Client: Which surface of the target does this antibody Fv cover? The target is a nucleocapsid protein, possibly just one domain.

Target sequence: MSHIDRMQVELRDLTDKIVALDSFIGGSPIFPQLEFAQQELMVQQLDAMKAYQLILSARIDLAIETE

Starting Fv: VH: EVQLVQSGAEVKKPGSSVKVSCKASGGSSSIKDISWVRQAPGQGLEWMGAIIPDDGSTNYAQKFQGRVTITADESTSTAYMELSSLRSEDTAVYYCARPNKYIGFLRYWGQGTLVTVSS VL: NFMLTQPHSVSESPGKTVTISCTRSSGSIGSSGVQWYQQRPGSAPTTVIYENYIRASGVPDRFSGSIDSSSNSASLTISGLKTEDEADYYCQSYDKSVDELVFGGGTKLTVL

Backbone model:
Amino acid sequence: MSHIDRMQVELRDLTDKIVALDSFIGGSPIFPQLEFAQQELMVQQLDAMKAYQLILSARIDLAIETE
Amino acid sequence: EVQLVQSGAEVKKPGSSVKVSCKASGGSSSIKDISWVRQAPGQGLEWMGAIIPDDGSTNYAQKFQGRVTITADESTSTAYMELSSLRSEDTAVYYCARPNKYIGFLRYWGQGTLVTVSS
Amino acid sequence: NFMLTQPHSVSESPGKTVTISCTRSSGSIGSSGVQWYQQRPGSAPTTVIYENYIRASGVPDRFSGSIDSSSNSASLTISGLKTEDEADYYCQSYDKSVDELVFGGGTKLTVL
């Protein structure tokens, strides 16, 4: 499996985790029952994961274009 | 950047076959993973099949099994889609597109090839 | 095997916001990435969003993608609508069970 292939698999896995967290924050009746600090940290975590997704996607695009 | 350039428009009779070419140029000119998508006039996009990366095997949508053949020639950076036993319902614009191997989006699209099947 | 269902058409005024839905018939919408393509008349499709959320290079930030697991749907949201946004929009996902790409039926966006 090439380095580009590994990055693409990483992006897929990351996307799955983003969906899971986003769905929990947006749809679980448990989320609003958590301590407010935990709620805020989970929202910040989601934002960080989306930023990671965007950067990883850009690295993949660059690697493909220069291969 | 990578460009996919397709062969020109064709007019065909029912019962005949058509073979559309798709040549990659620019950046990486590898043609080893190409999907084919068609669009009948005024209709939506329909996936026909693809060459699978790595081993060059093919996967065809069930609707086209037995009528479609997708091939590639790495030496010329050209993929081909052949559709046999043409009917008037096969009148469409045929696109080649290069997917991302693991992510499943069609990153680069050819300009399209109009195939008209006239009775 | 699953289907992706989109509204046939949507319309909205310039400057407003529109949302185009894409509902998956079986299996979870989040089990594979959702792509969105824009197609202007006479042109090949171009990618707007991939992997549910990622804007393709050159796509304005007024385009966004989202997932709603409760309705088993994905959405493309376009804010600050411009007349140049008038196009057909297709969602697409991957069916791992048969290794096929699945397109939604498409949505015609009219900007009035």

Consultant: It covers a largely helical surface. The heavy chain (HC) reaches Asp5, Gln8 and Asp61, while the light chain (LC) lies along Leu11 to Ser23 and Lys50 to Ser57. Binder residues carry HC or LC, unlabelled residues are the target's, and numbering is sequential along each chain. All structures and binding outcomes here are computed predictions, with no assay behind them. Each design is compared with the parent, meaning the best so far.

Client: In LC S31A/I54M, the serine grazes Arg12 and the isoleucine rests against Leu11, Gln53 and Ser57. Which binds more strongly, design or parent?

Consultant: The parent, by a wide predicted margin. The design cannot be placed reliably on the target, so contacts offer no explanation.

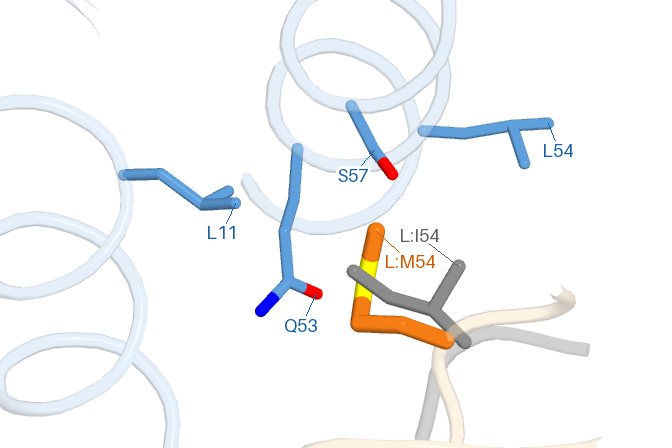
LC I54M, with the old side chain gray, the new one orange, and target Leu11, Gln53 and Ser57 blue. The close-ups each come from a single predicted structure, whose polar contacts are dashed; the text goes by what most predictions agree on, which may be fewer bonds.

Client: Where does HC I31N with LC N52Y stand? HC Ile31 has no lasting contact, and LC Asn52 only brushes Thr15 and Val19.

Consultant: Far ahead in the predictions, so it becomes the parent. LC Tyr52 lies against Thr15 and Val19, while HC Asn31 stays unengaged. The ring plausibly covers their methyl groups better, though neither replacement is tested alone.

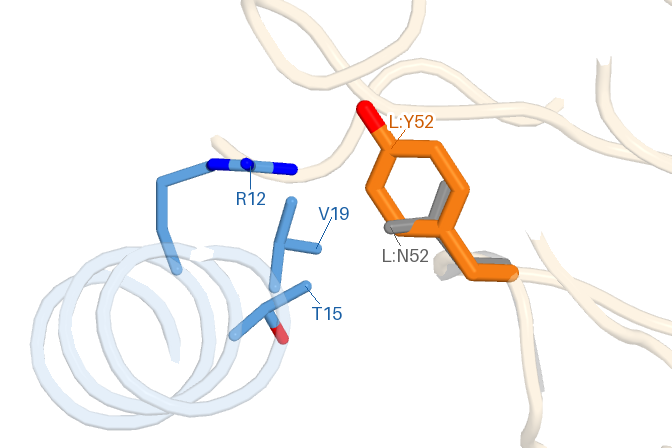
LC N52Y beside target Arg12, Thr15 and Val19.

Client: HC Lys101 forms a salt bridge with Asp5, and LC Tyr52 covers Thr15 and Val19. Does HC K101E with LC Y52M outperform the parent?

Consultant: No, it is predicted to underperform badly. HC Glu101 puts negative charge near Asp5, and LC Met52 only skims the surface. Repulsion and lost packing could both contribute.

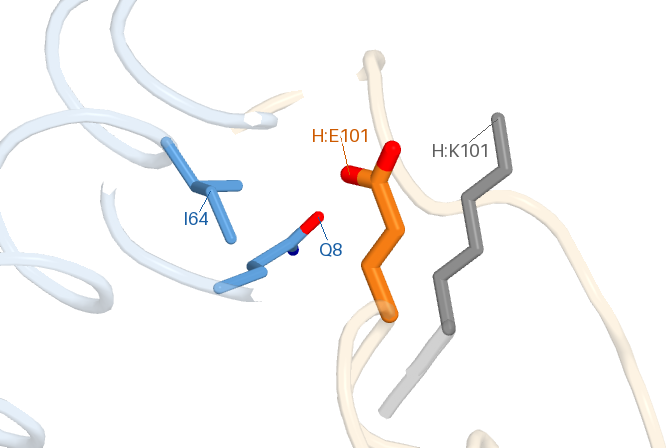
HC K101E near target Gln8 and Ile64, with the old binder laid onto the new pose.

Client: HC Asn100 hydrogen-bonds to Gln8. LC Glu51 pairs with Arg12 and bonds to Thr15 and Gln53. Is HC N100G with LC E51D tolerated?

Consultant: No, predicted affinity falls sharply. HC Gly100 lets go of Gln8, and the shorter LC Asp51 keeps Thr15 and Gln53 but loses Arg12. Either loss may matter.

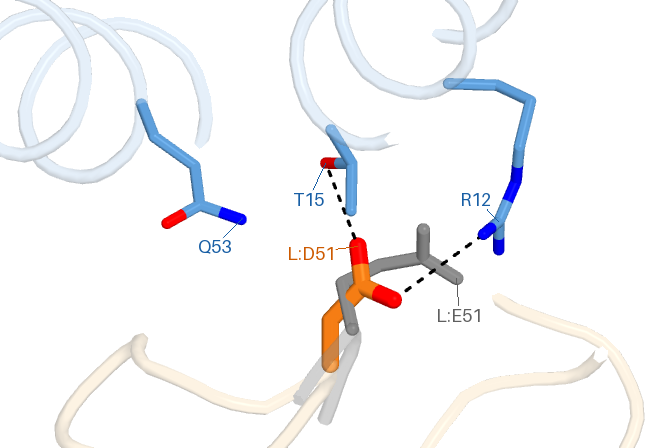
LC E51D beside target Arg12, Thr15 and Gln53.

Client: Is LC E51H alone, replacing that same partner of Arg12, an improvement?

Consultant: No, it is a large predicted step backward. The histidine meets Leu11 and keeps the backbone hydrogen bond with Gln53, but gives up Arg12 and Thr15. A mostly neutral ring seems a poor substitute for a carboxylate here.

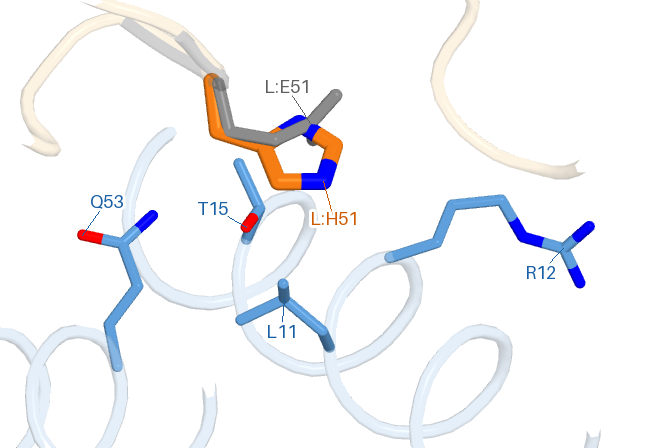
LC E51H among target Leu11, Arg12, Thr15 and Gln53.

Client: HC Tyr102 lies across Met1, Asp5, Gln8 and Val9. What is the net effect of HC Y102E?

Consultant: A net loss in computed binding. The glutamate retains only Gln8 and Val9. It covers less surface, and an acid is probably unwelcome around Asp5.

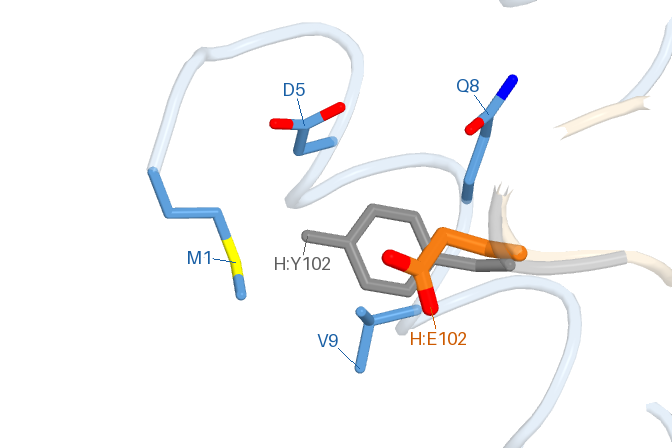
HC Y102E beside target Met1, Asp5, Gln8 and Val9.

Client: How does LC G33D/Y52F rank against the parent? The glycine hardly reaches Arg12, and the tyrosine sits on Thr15 and Val19.

Consultant: The parent is predicted to bind much more strongly. LC Phe52 keeps that packing and LC Asp33 gains a salt bridge to Arg12, but the HC loses contact with Met1 and Leu11 and packing against Asp5. The added side chain may shift the fit, though the missing hydroxyl could also count.

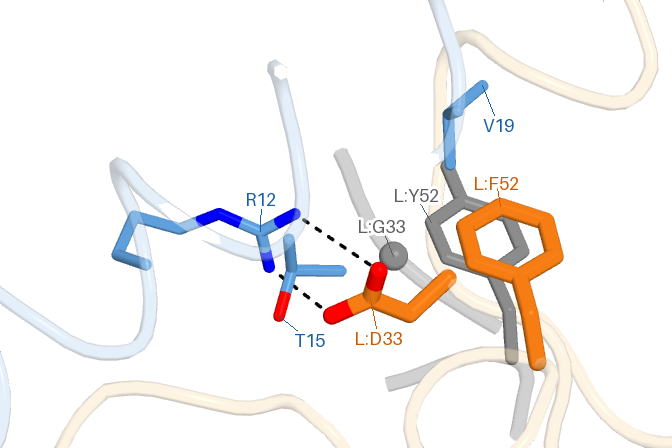
LC G33D/Y52F beside target Arg12, Thr15 and Val19.

Client: HC Arg107 pairs with Asp61, and LC Ile54 touches Leu11, Gln53 and Ser57. Where does HC R107H with LC I54S stand?

Consultant: Far behind the parent, as modelled. HC His107 merely grazes Ile64, and LC Ser54 trades packing for a hydrogen bond to Gln53. That probably cannot repay the lost salt bridge and nonpolar contact.

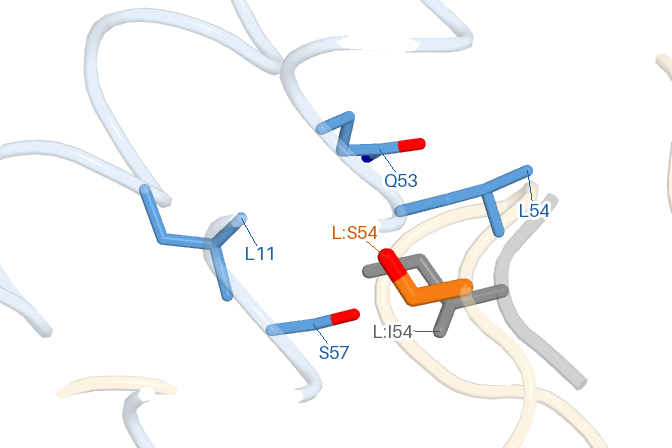
LC I54S beside target Leu11, Gln53 and Ser57.

Client: Does HC Y108L with LC G33Y outperform the parent? The old residues lightly touch Ile64 and Arg12, respectively.

Consultant: No, it is expected to underperform. LC Tyr33 leans on Arg12 and hydrogen-bonds to Asp16, but HC Leu108 finds no stable partner. HC Ile103 also loses Leu11, and HC Arg107 its bridge to Asp61, which may outweigh the local gain.

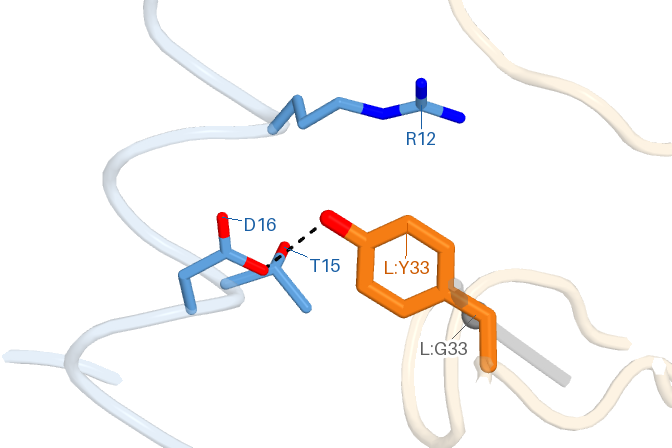
LC G33Y beside target Arg12, Thr15 and Asp16.

Client: HC Ser28 hydrogen-bonds to Glu67, and LC Gly33 just reaches Arg12. Is HC S28T with LC G33E tolerated?

Consultant: No, predicted affinity drops. HC Thr28 loses that bond. LC Glu33 pairs with Arg12 while LC Glu51 stops doing so, suggesting that the acids compete for the arginine.

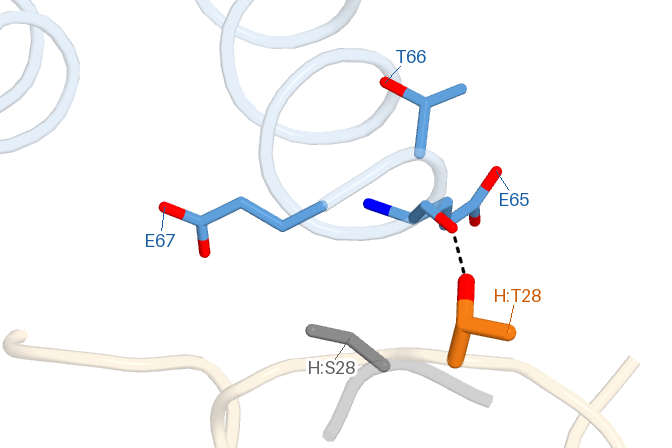
HC S28T near target Glu65, Thr66 and Glu67, with the old binder laid onto the new pose.

Client: Is HC N100Y, replacing the asparagine bonded to Gln8, an improvement?

Consultant: Yes, a predicted improvement, and it becomes the parent. HC Tyr100 fits against Gln8, Ile60 and Ile64 and hydrogen-bonds to Asp61, while HC Ser28 also engages Ile64. A ring with a polar tip seems well suited to nonpolar surface bordered by an acid.

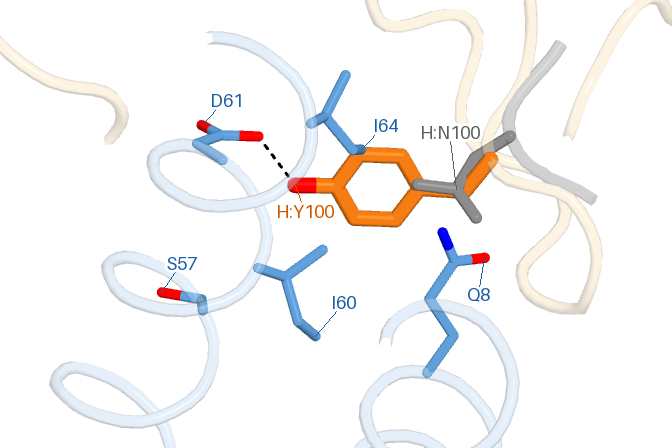
HC N100Y among target Gln8, Ile60, Asp61 and Ile64.

Client: What is the net effect of HC P99L/F105V? Neither old residue touches the target consistently.

Consultant: A net gain in predicted binding, and both carry forward. The new residues make no lasting contact either, so direct contacts do not explain it. They may reshape their loop: HC Asn31 meets Ile64 and HC Lys101 pairs with Asp5, although other contacts disappear.

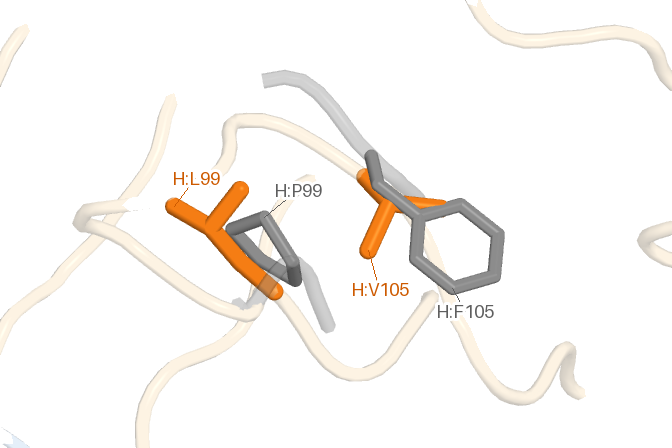
HC P99L/F105V, with no target residue close enough to draw.

Client: In LC S32Y/E51Y, the serine skims Arg12, while the glutamate pairs with it and touches Thr15 and Gln53. Which is stronger, design or parent?

Consultant: The parent, by far, in the predictions. LC Tyr32 has no settled contact. LC Tyr51 lies against Arg12 and Thr15 and bonds to Asp16, but the salt bridge is gone, a likely part of the cost.

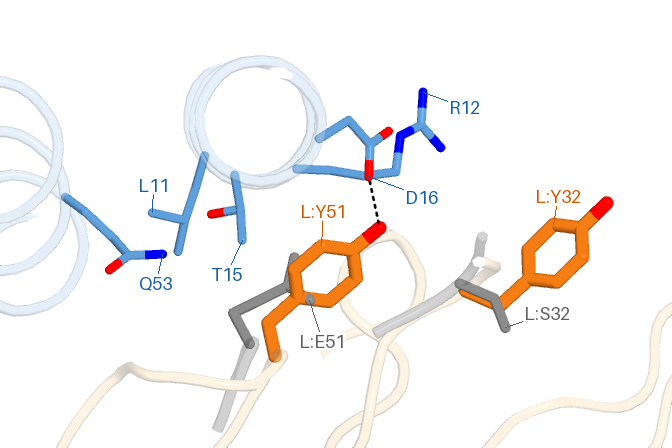
LC S32Y/E51Y near target Arg12, Thr15, Asp16 and Gln53.

Client: Where does HC Y102G with LC I54V stand? The tyrosine covers Met1, Asp5, Gln8 and Val9, and the isoleucine Leu11, Gln53 and Ser57.

Consultant: Level in predicted binding, so the parent stays. HC Gly102 keeps only the backbone bond to Gln8, and LC Val54 touches only Gln53. New packing by HC Ile103 on Arg12 and LC Glu51 on Leu11 may compensate. The ring looks dispensable here, which points toward charge as the trouble with HC Y102E.

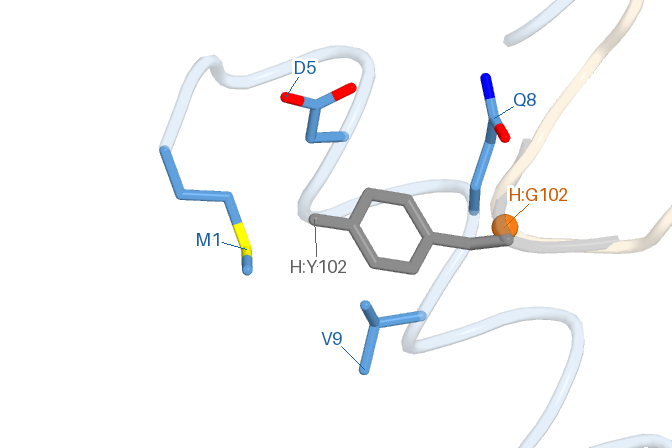
HC Y102G beside target Met1, Asp5, Gln8 and Val9.

Client: Does HC P53S/K101R outperform the parent? The proline has no regular contact, and the lysine pairs with Asp5 and makes a backbone bond with Gln8.

Consultant: No, computed performance is on par, and the parent stays. HC Ser53 remains unengaged, and HC Arg101 keeps the Gln8 bond without the salt bridge. That bridge therefore seems optional here.

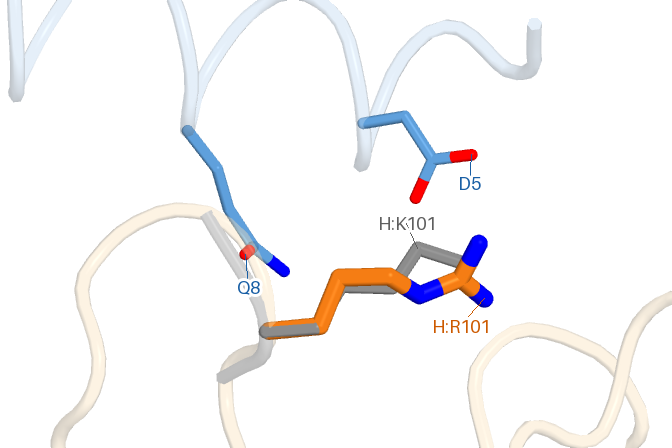
HC K101R beside target Asp5 and Gln8.

Client: Is LC E51Y/Y53R tolerated? LC Glu51 holds Arg12, while LC Tyr53 rests on Ile18 and Lys50 and bonds to Asp22.

Consultant: No, modelled affinity is lost. LC Tyr51 again swaps the salt bridge for a bond to Asp16. LC Arg53 keeps the packing and bonds to Gln53 instead of Asp22, but brings positive charge near Lys50. Both replacements plausibly worsen the charge match.

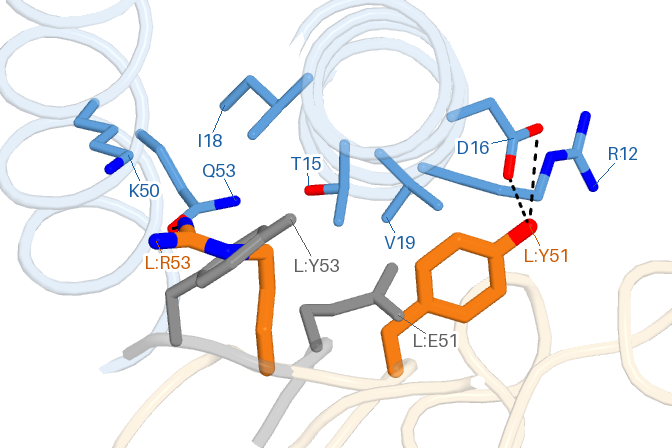
LC E51Y/Y53R among target Arg12, Asp16, Ile18, Lys50 and Gln53.

Client: What is the net effect of LC G30Y/E51D? The glycine brushes Arg12, Asp16 and Val19, and the glutamate both pairs with Arg12 and lies against it.

Consultant: A net predicted loss. LC Tyr30 reaches Val19 and Ser23, while LC Ser69 loses its bond to Ser23. LC Asp51 keeps the salt bridge this time, but not the packing against Arg12. Charge alone may be insufficient, though the tyrosine could be responsible too.

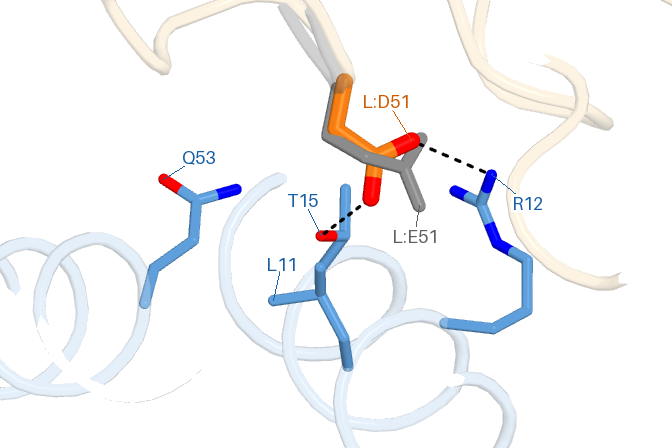
LC E51D among target Leu11, Arg12, Thr15 and Gln53.

Client: And the net effect of HC Y102G with LC G33P? The tyrosine spans Met1, Asp5, Gln8 and Val9, and the glycine grazes Arg12.

Consultant: A loss in expected binding. HC Gly102 keeps its backbone bond to Gln8. LC Pro33 presses on Arg12, while LC Glu51 loses its packing there. Since HC Y102G is tolerated alongside LC I54V, suspicion falls on the proline, without proof.

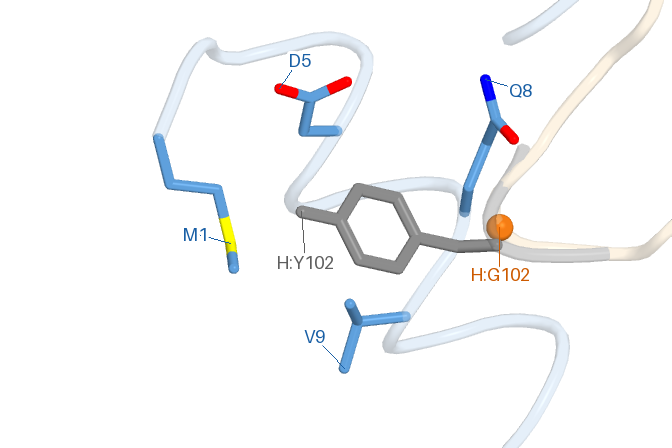
HC Y102G near target Met1, Asp5, Gln8 and Val9.

Client: Which design ranks best overall?

Consultant: The one carrying HC I31N/P99L/N100Y/F105V and LC N52Y. It is predicted to bind far better than the start, with a confidently modelled interface.

Its sequence: VH: EVQLVQSGAEVKKPGSSVKVSCKASGGSSSNKDISWVRQAPGQGLEWMGAIIPDDGSTNYAQKFQGRVTITADESTSTAYMELSSLRSEDTAVYYCARLYKYIGVLRYWGQGTLVTVSS VL: NFMLTQPHSVSESPGKTVTISCTRSSGSIGSSGVQWYQQRPGSAPTTVIYEYYIRASGVPDRFSGSIDSSSNSASLTISGLKTEDEADYYCQSYDKSVDELVFGGGTKLTVL

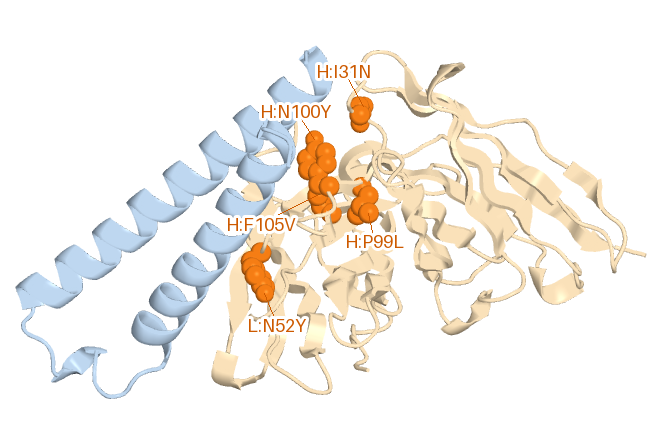
The whole final complex, with the target pale blue, the binder pale orange, and side chains that differ from the start as orange spheres.

Client: What does this target want from a binder?

Consultant: The predictions favor tyrosine at HC 100, covering Ile60 and Ile64 while bonding to Asp61, and glutamate at LC 51, against Arg12 and Thr15. Single replacements support both.

Paired replacements suggest, less firmly, tyrosine at LC 52 over Thr15 and Val19, tyrosine at LC 53 against Ile18 and Lys50, a branched nonpolar side chain at LC 54, and arginine at HC 107 facing Asp61. HC Leu99 and HC Val105 are favored together, apparently indirectly.

The predictions disfavor acids at HC 101 and HC 102, near Asp5, although the salt bridge and the ring there each seem expendable in some settings. They also favor leaving LC Gly33 small: every design that enlarges it gains contact with Arg12, loses contacts elsewhere and ranks lower.